The binder covers a surface made of a helical face, the neighbouring strand and the adjoining loops of a DUF6894 domain-containing protein from Alphaproteobacteria. It is a 126-residue nanobody, numbered sequentially along its chain, with binding loops CDR1 to CDR3. All structures are predicted, and each effect comes from comparing computed interfaces rather than from measurement.

Target sequence: MPRYFFHVRDGQSLPDRTGKELPNISAAKQQAVHLAGGLLKADNGAFWSGEEWQMEVVDEAGLVLFTLDFLATESPAVRAGRSAGQG

Starting binder: QVQLVESGGGLVQAGDSLRLSCAASGRTSDIYVIAWFRQAPGKEREFVAAIWVLIEKPYYADSVRGRFTISKDNAKNTVNLRMNSLKSEDTAIYYCAADVEGEIYDVSREEYYDYWGQGTQVTVSS

Modelled complex:
């Protein structure tokens, strides 16, 4: 079976040194979503502080197959309203 | 099937360190998360620490953050909990638990863990 590596950056580098044998890239995408879901929840909203979150999935040769990017953007109106007008 | 066996519990003095190990056997390639929970007498079982075994990302309960370290030992195929600066409040039975299937969204909730060890007693005397 092909082996896929799921490297994460969440303000720090979290390399996957082990990898996981999965039957194909479709299975690797499902694994990526499941792992990302758990990790993002446990970060307790770090991405709301402007941190970008990325997972880079590579094969045994080190070729990047796909990435997942997660970004949260708060509108300027929400920040301005919270700061300027709350009474 | 996955089997988990804890070891390393015992009686220590406040301020001491202790290392617990969780040995996994069976279909260990299916494990996504290994966690430690503990249960003190008369209390609910509570989350201590967890590790996503693939990328070795640790998570800690606030009560142990900075004092406990969860890590994976690839050579021994174990997950270890090093407990420093132990307090009497750390006295409990410590359980190792494993999530297989990858359906876990919150590592701190025990209902997400499919397999459990029998527990190891840690007693911290003052």
């Amino acid at each position: 079976m092909p082996r896929y590596f799921f490297h994460v950056r969440d303000g720090q580098s979290l390399p996957d040194r082990t990898g996981k044998e999965l039957p194909n890239i479709s299975a690797a995408k499902q694994q990526a979503v499941h792992l990302a879901g758990g990790l993002l929840k446990a970060d307790n909203g770090a991405f709301w502080s402007g941190e970008e979150w990325q997972m880079e999935v590579v094969d045994e040769a080190g070729l990047v197959l796909f990435t997942l990017d997660f970004l949260a953007t708060e509108s300027p109106a929400v920040r301005a309203g919270r700061s300027a007008g709350q009474g | 099937q996955v089997q988990l066996v804890e070891s390393g519990g015992g009686l220590v003095q406040a301020g001491d360190s202790l290392r617990l190990s969780c040995a996994a056997s069976g279909r260990t390639s299916d494990i996504y998360v290994i966690a430690w929970f503990r249960q003190a007498p008369g209390k609910e079982r509570e989350f201590v620490a967890a590790i996503w075994v693939l990328i070795e990302k640790p998570y800690y309960a606030d009560s142990v953050r900075g004092r406990f370290t969860i890590s994976k030992d690839n050579a021994k195929n174990t997950v270890n909990l090093r407990m420093n600066s132990l307090k009497s409040e750390d006295t409990a039975i410590y359980y190792c638990a494993a999530d297989v299937e990858g359906e876990i969204y919150d590592v701190s909730r025990e209902e997400y863990y499919d397999y459990w060890g029998q527990g190891t007693q840690v007693t911290v005397s003052s």

Each mutant is built on, and compared with, the incumbent, the best design up to that point. All substitutions are in the binder.

The first mutant has asparagine in place of Trp52 (CDR2), which lies against target Leu35, Gly38 and Leu39, and serine in place of Gly102 (CDR3), which grazes target His34. In this model, the pair appears to leave the binder worse at binding. No reliable complex emerges; a small polar residue probably cannot cover the helix as the indole does.

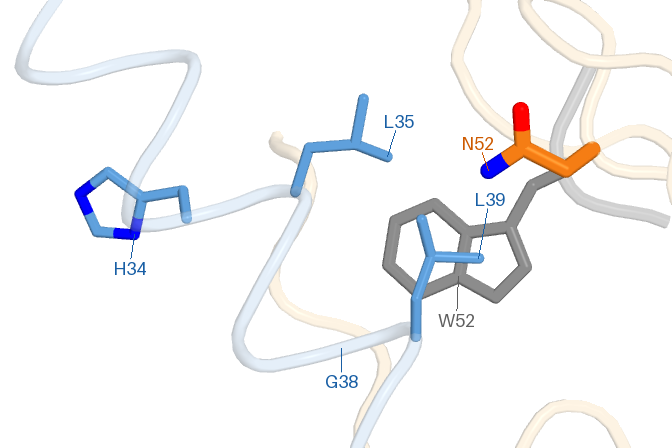
Asparagine in place of binder Trp52 near target Leu35, Gly38 and Leu39, with the old side chain gray, the new one orange and the target blue. Here and below, any dashes link polar atoms that lie close in one sampled model; the text follows the consensus of the predictions, so the two can differ.

The next combines serine in place of Trp52 with glutamine in place of Ser29 (CDR1), whose backbone hydrogen-bonds to target Lys20. Predicted recognition is far poorer than in the incumbent. The binding mode is again uncertain, and the shared loss of tryptophan is the likeliest cause.

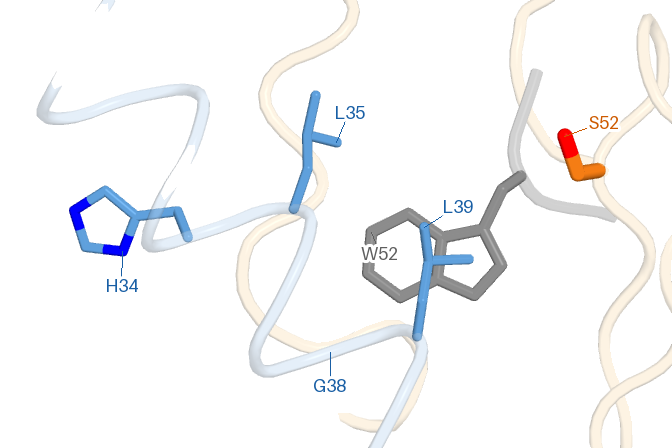
Serine in place of binder Trp52, with target His34, Leu35, Gly38 and Leu39.

Arginine in place of Lys57 (CDR2) accompanies glutamate in place of Gly102. The lysine forms salt bridges with target Asp10 and Asp43 and rests on target Leu14. Predicted affinity moves downward. With no dependable placement to inspect, either the bulkier cation or the loss of glycine could be responsible.

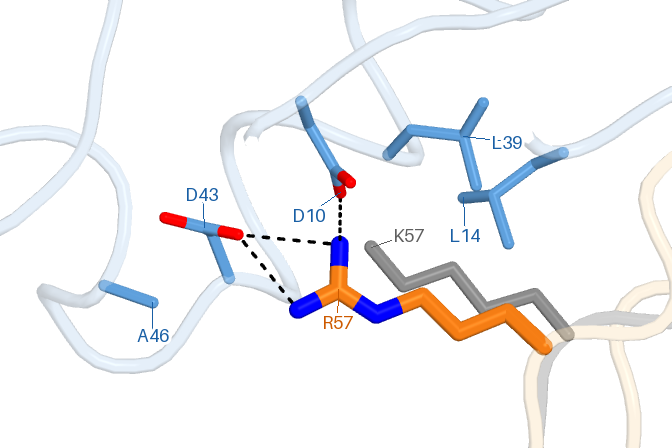
Arginine in place of binder Lys57, with target Asp10, Leu14 and Asp43.

Another mutant carries arginine in place of Tyr32 (CDR1), which hydrogen-bonds to target Gln31, and tyrosine in place of Asp106 (CDR3), which has no stable contact. The modelled binder appears worse at binding. Its position is unresolved, though a positive charge near target Lys20 may be unfavorable.

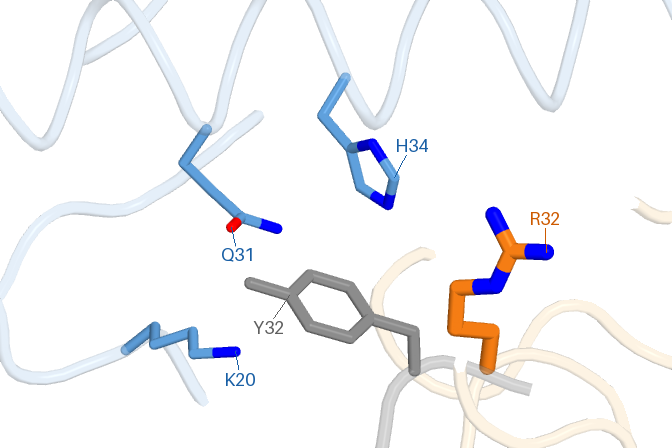
Arginine in place of binder Tyr32, with target Lys20, Gln31 and His34.

In CDR3, threonine in place of Ile104, which skims target Gly38, joins histidine in place of Tyr105, which leans on target Lys41. Predicted recognition roughly equals the incumbent's, and the starting design stays. Both contacts persist, suggesting that neither needs its original side chain.

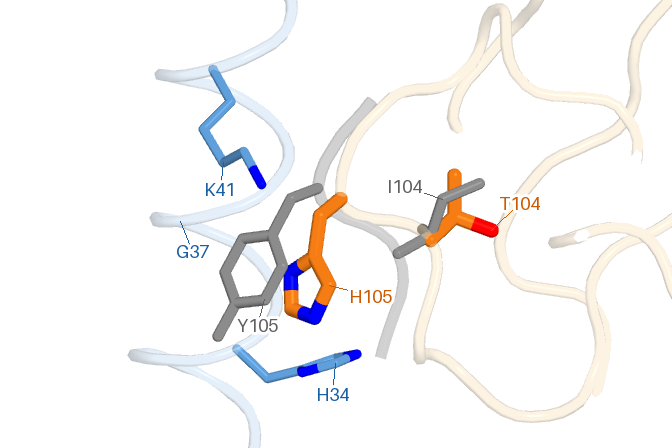
Histidine and threonine in place of binder Tyr105 and Ile104, with target His34, Gly37 and Lys41.

Asparagine in place of Tyr32 is paired with leucine in place of Ile55 (CDR2), which sits against target Val8, Leu14 and Leu39. Computed affinity hardly moves, and the pair is not kept. Leucine trades target Leu14 for Asp16, while asparagine loses the bond to target Gln31, which therefore seems dispensable here.

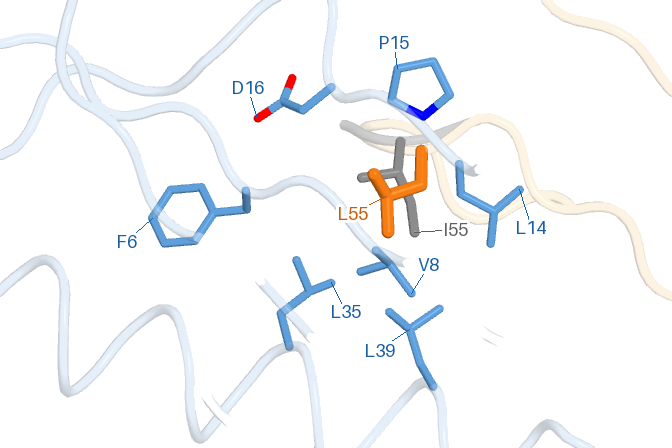
Leucine in place of binder Ile55, with target Val8, Leu14, Asp16 and Leu39.

Valine in place of Ile55, at the same hydrophobic patch, comes with leucine in place of Ile104, beside target Gly38. In this model the binder appears better at binding, and the mutant becomes the incumbent. Valine keeps target Val8 and Leu39, and leucine lightly reaches target Gly38, Lys41 and Ala42. Binder Glu56 gains a salt bridge to target Arg17 and binder Glu103 meets target His34, so the loops may seat more closely.

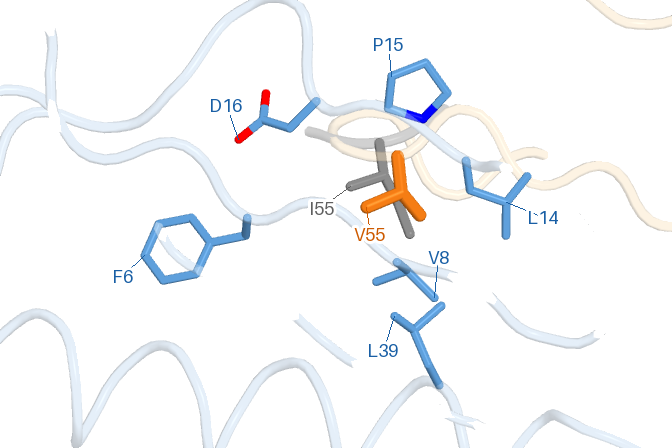
Valine in place of binder Ile55, with target Val8, Leu14 and Leu39.

The following mutant has aspartate in place of Glu103, which contacts target His34, and glutamate in place of Tyr105, which contacts target Lys41. Predicted recognition improves, and both substitutions are carried forward. Asp103 forms a salt bridge with target Lys41, while Glu105 brushes that lysine and target Ala42 and Asn44. Negative charge around the lysine plausibly explains the gain.

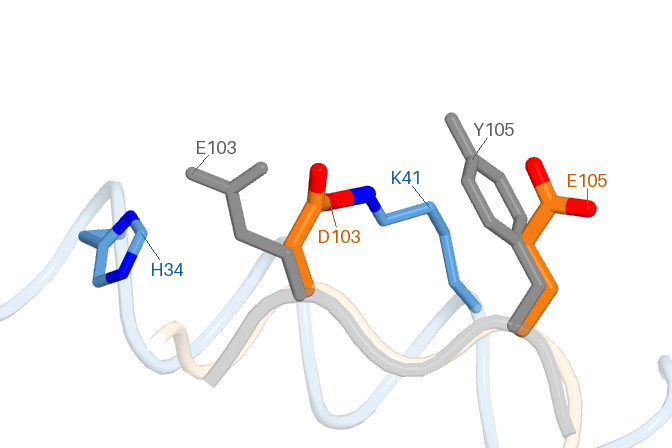
Glutamate and aspartate in place of binder Tyr105 and Glu103, with target His34 and Lys41.

Glutamine in place of Glu56 (CDR2), now only just reaching target Arg17, is combined with tyrosine in place of Leu104, at the edge of the target helix. Predicted affinity moves sharply downward. Glutamine has no lasting contact and tyrosine adds none; binder Trp52 loses target Ala42, and framework Lys72 loses its hydrogen bond to target Thr18. Lost charge or added bulk may shift the binder.

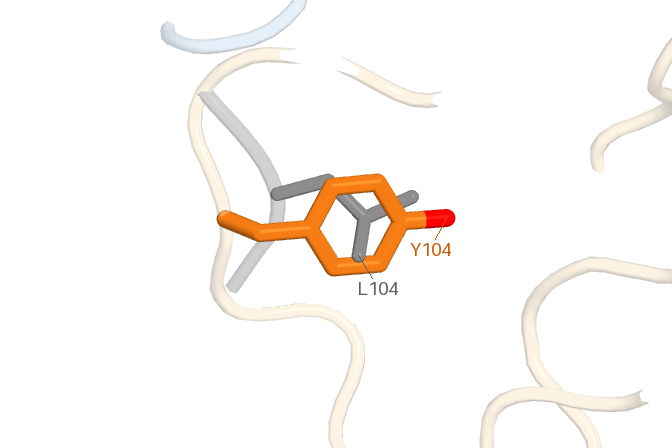
Tyrosine in place of binder Leu104, with no target residue close enough to be drawn.

Serine in place of Gly102, which grazes target His34 and Gly38, accompanies tryptophan in place of Glu105, near target Lys41. The modelled binder appears far worse at binding. Serine presses on target His34 and tryptophan on target Lys41, but framework Asn74 loses its hydrogen bond to target Thr18. The added contact apparently fails to offset the lost charge or flexibility.

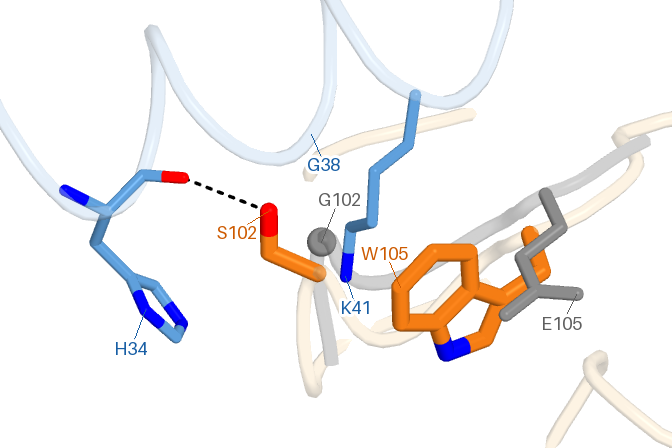
Serine and tryptophan in place of binder Gly102 and Glu105, with target His34, Gly38 and Lys41.

Phenylalanine in place of Trp52, which spans target Leu35, Gly38, Leu39 and Ala42, joins serine in place of Glu101 (CDR3), whose backbone hydrogen-bonds to target His34. Predicted recognition is poorer. The backbone bond survives, but phenylalanine misses target Leu35, suggesting that the smaller ring covers too little of the helix.

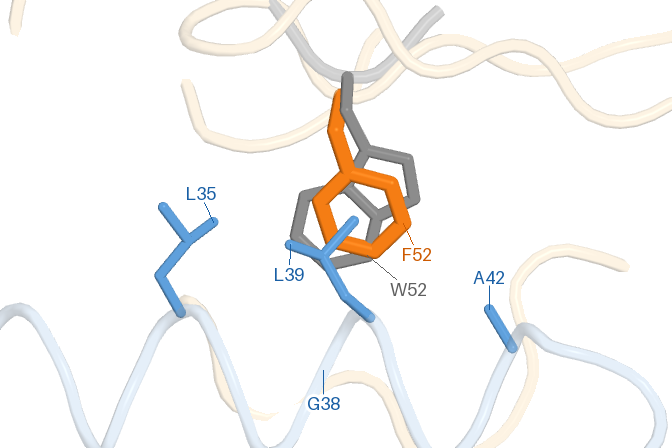
Phenylalanine in place of binder Trp52, with target Leu35, Gly38, Leu39 and Ala42.

In CDR2, alanine in place of Val55, currently against target Leu39, is paired with isoleucine in place of Pro58, which has no regular contact. Computed affinity moves upward, and this mutant becomes the incumbent. Alanine touches target Val8, while isoleucine makes no steady contact. Binder Tyr32 and Leu54 gain target Leu35, Leu54 also exchanges target Phe6 for Thr18, and binder Lys57 loses its bridge to target Asp43. A smaller side chain or the removal of proline may let the loop settle differently.

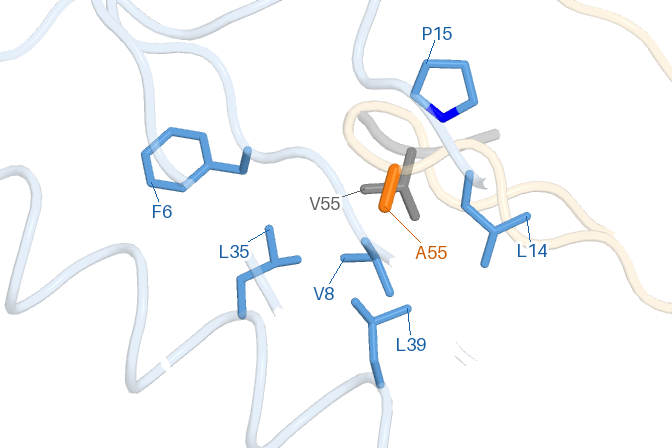
Alanine in place of binder Val55, with target Phe6, Val8, Leu35 and Leu39.

Threonine in place of Ala55, beside target Val8, comes with valine in place of Tyr59 (CDR2), which hydrogen-bonds to target Asp43. In this model the binder appears much worse at binding. Threonine keeps its contact, but valine cannot supply the hydrogen bond. Although binder Lys57 regains target Asp43, binder Tyr32 and Leu54 leave target Leu35, and binder Asn74 loses the backbone of target Arg17. A hydroxyl in the hydrophobic patch may compound the loss of tyrosine.

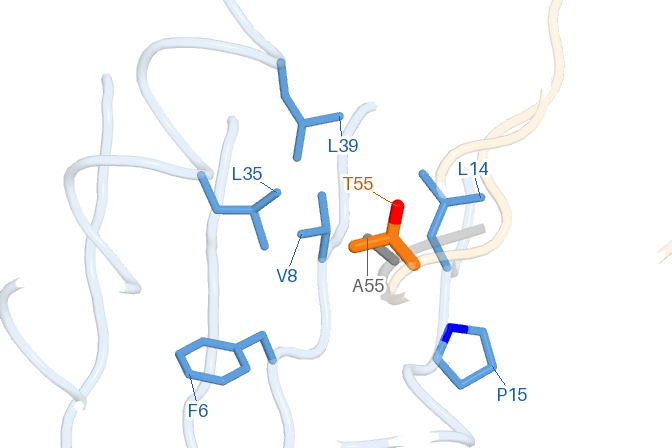
Threonine in place of binder Ala55, with target Phe6, Val8, Leu35 and Leu39.

Another mutant has leucine in place of Asp103, the salt-bridge partner of target Lys41, and proline in place of Leu104, lightly touching the helix. Predicted recognition is far poorer. Leucine turns to target His34, proline only skims target Gly38 and Ala42, and binder Tyr32 leaves target Leu35. The missing salt bridge and a stiffer loop are both plausible causes.

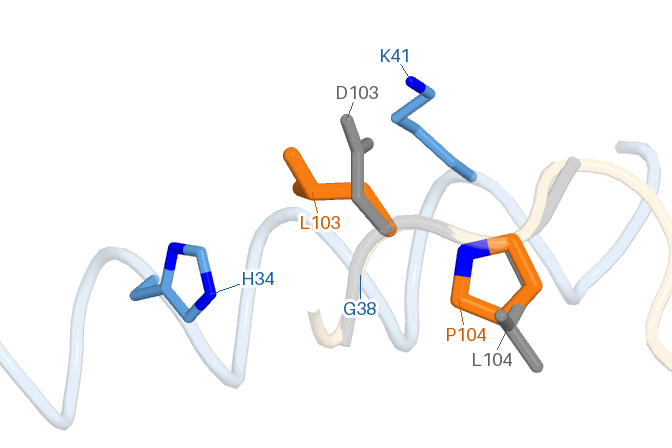
Proline and leucine in place of binder Leu104 and Asp103, with target His34, Gly38 and Lys41.

Phenylalanine in place of Leu54 (CDR2), which nestles among target Asp16, Thr18, Gly19 and Leu35, is combined with tryptophan in place of Glu105, now against target Lys41. Predicted affinity falls. Phenylalanine swaps target Asp16 for Lys20, tryptophan stays on target Lys41, and binder Val53 gains a backbone hydrogen bond to target Thr18. These contacts do not explain the decline, though negative charge near the lysine is again removed.

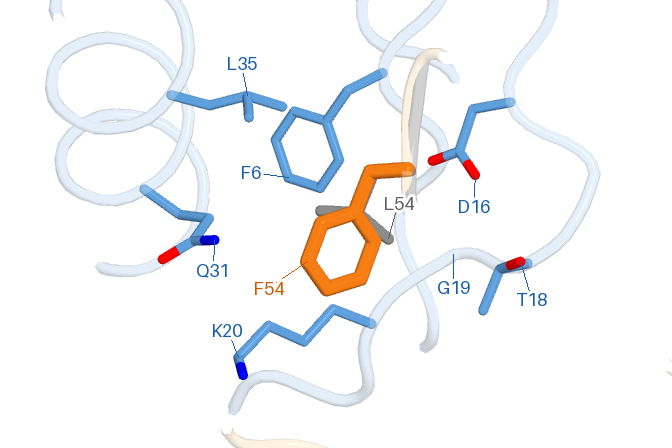
Phenylalanine in place of binder Leu54, with target Asp16, Thr18, Gly19, Lys20 and Leu35.

Glutamate in place of Tyr59, bonded to target Asp43, accompanies methionine in place of the non-contacting Asp106. The modelled binder appears worse at binding. Neither new residue holds a contact, although binder Lys57 recovers target Asp43. Glutamate removes a hydrogen-bond donor and probably repels that aspartate.

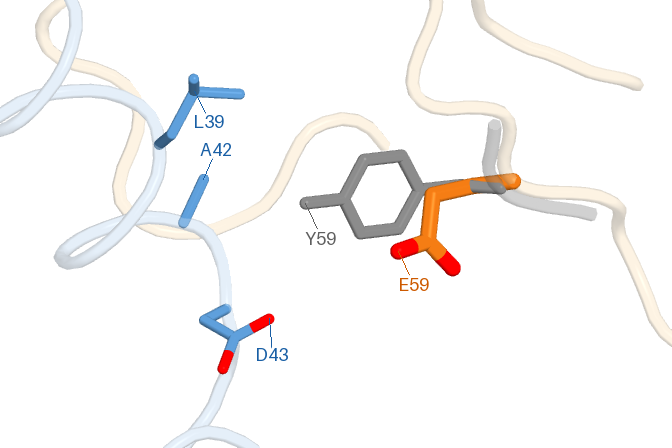
Glutamate in place of binder Tyr59, with target Leu39, Ala42 and Asp43.

Leucine in place of Tyr32, which now bonds to target Gln31 and lies along target His34 and Leu35, joins tyrosine in place of Gly102, close to target His34 and Gly38. Predicted recognition is far poorer. Leucine disengages, while the new tyrosine rests on target His34 and makes a backbone hydrogen bond to target Lys41. Binder Leu54 shifts from target Thr18 to Phe6 and Gln31, and binder Glu101 and Asp103 lose their bonds to target His34 and Lys41. The added ring may displace CDR3.

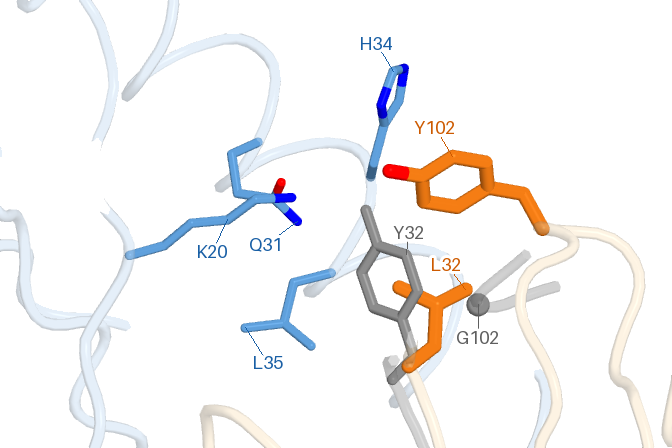
Tyrosine and leucine in place of binder Gly102 and Tyr32, with target Gln31, His34 and Leu35.

The best design overall carries Ala55, Ile58, Asp103, Leu104 and Glu105. Its interface is modelled with confidence, and its predicted binding is far better than the starting binder's.

Final binder: QVQLVESGGGLVQAGDSLRLSCAASGRTSDIYVIAWFRQAPGKEREFVAAIWVLAEKIYYADSVRGRFTISKDNAKNTVNLRMNSLKSEDTAIYYCAADVEGDLEDVSREEYYDYWGQGTQVTVSS

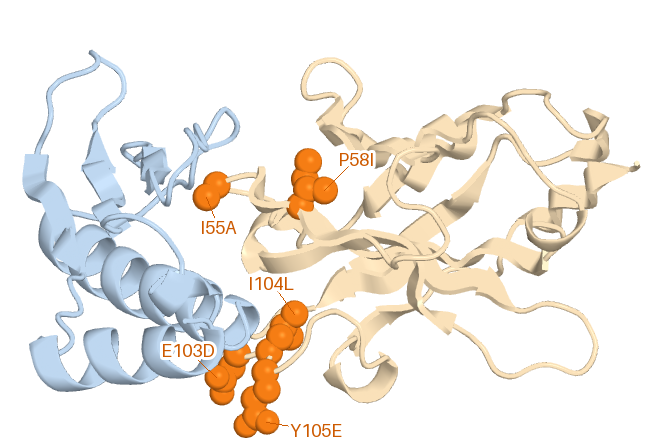
The final complex, with the target pale blue, the binder pale orange and side chains that differ from the start as orange spheres.

Because substitutions come in pairs, individual preferences remain inferences. The predictions favor a binder with tryptophan at 52 across target Leu35, Gly38, Leu39 and Ala42, flanked by Tyr32 and Leu54, and a small nonpolar residue at 55 against target Val8. They favor complementary charges: binder Lys57 for target Asp10, Glu56 for target Arg17, and acids at 103 and 105 around target Lys41. Hydrogen bonds complete the interface, from binder Tyr59 to target Asp43, from framework Lys72 and Asn74 to target Thr18, and from the backbones of binder Ser29 and Glu101 to target Lys20 and His34. The predictions argue against shrinking Trp52, replacing Gly102 or Tyr59, removing those acids, or introducing aromatic bulk at 54, 104 or 105.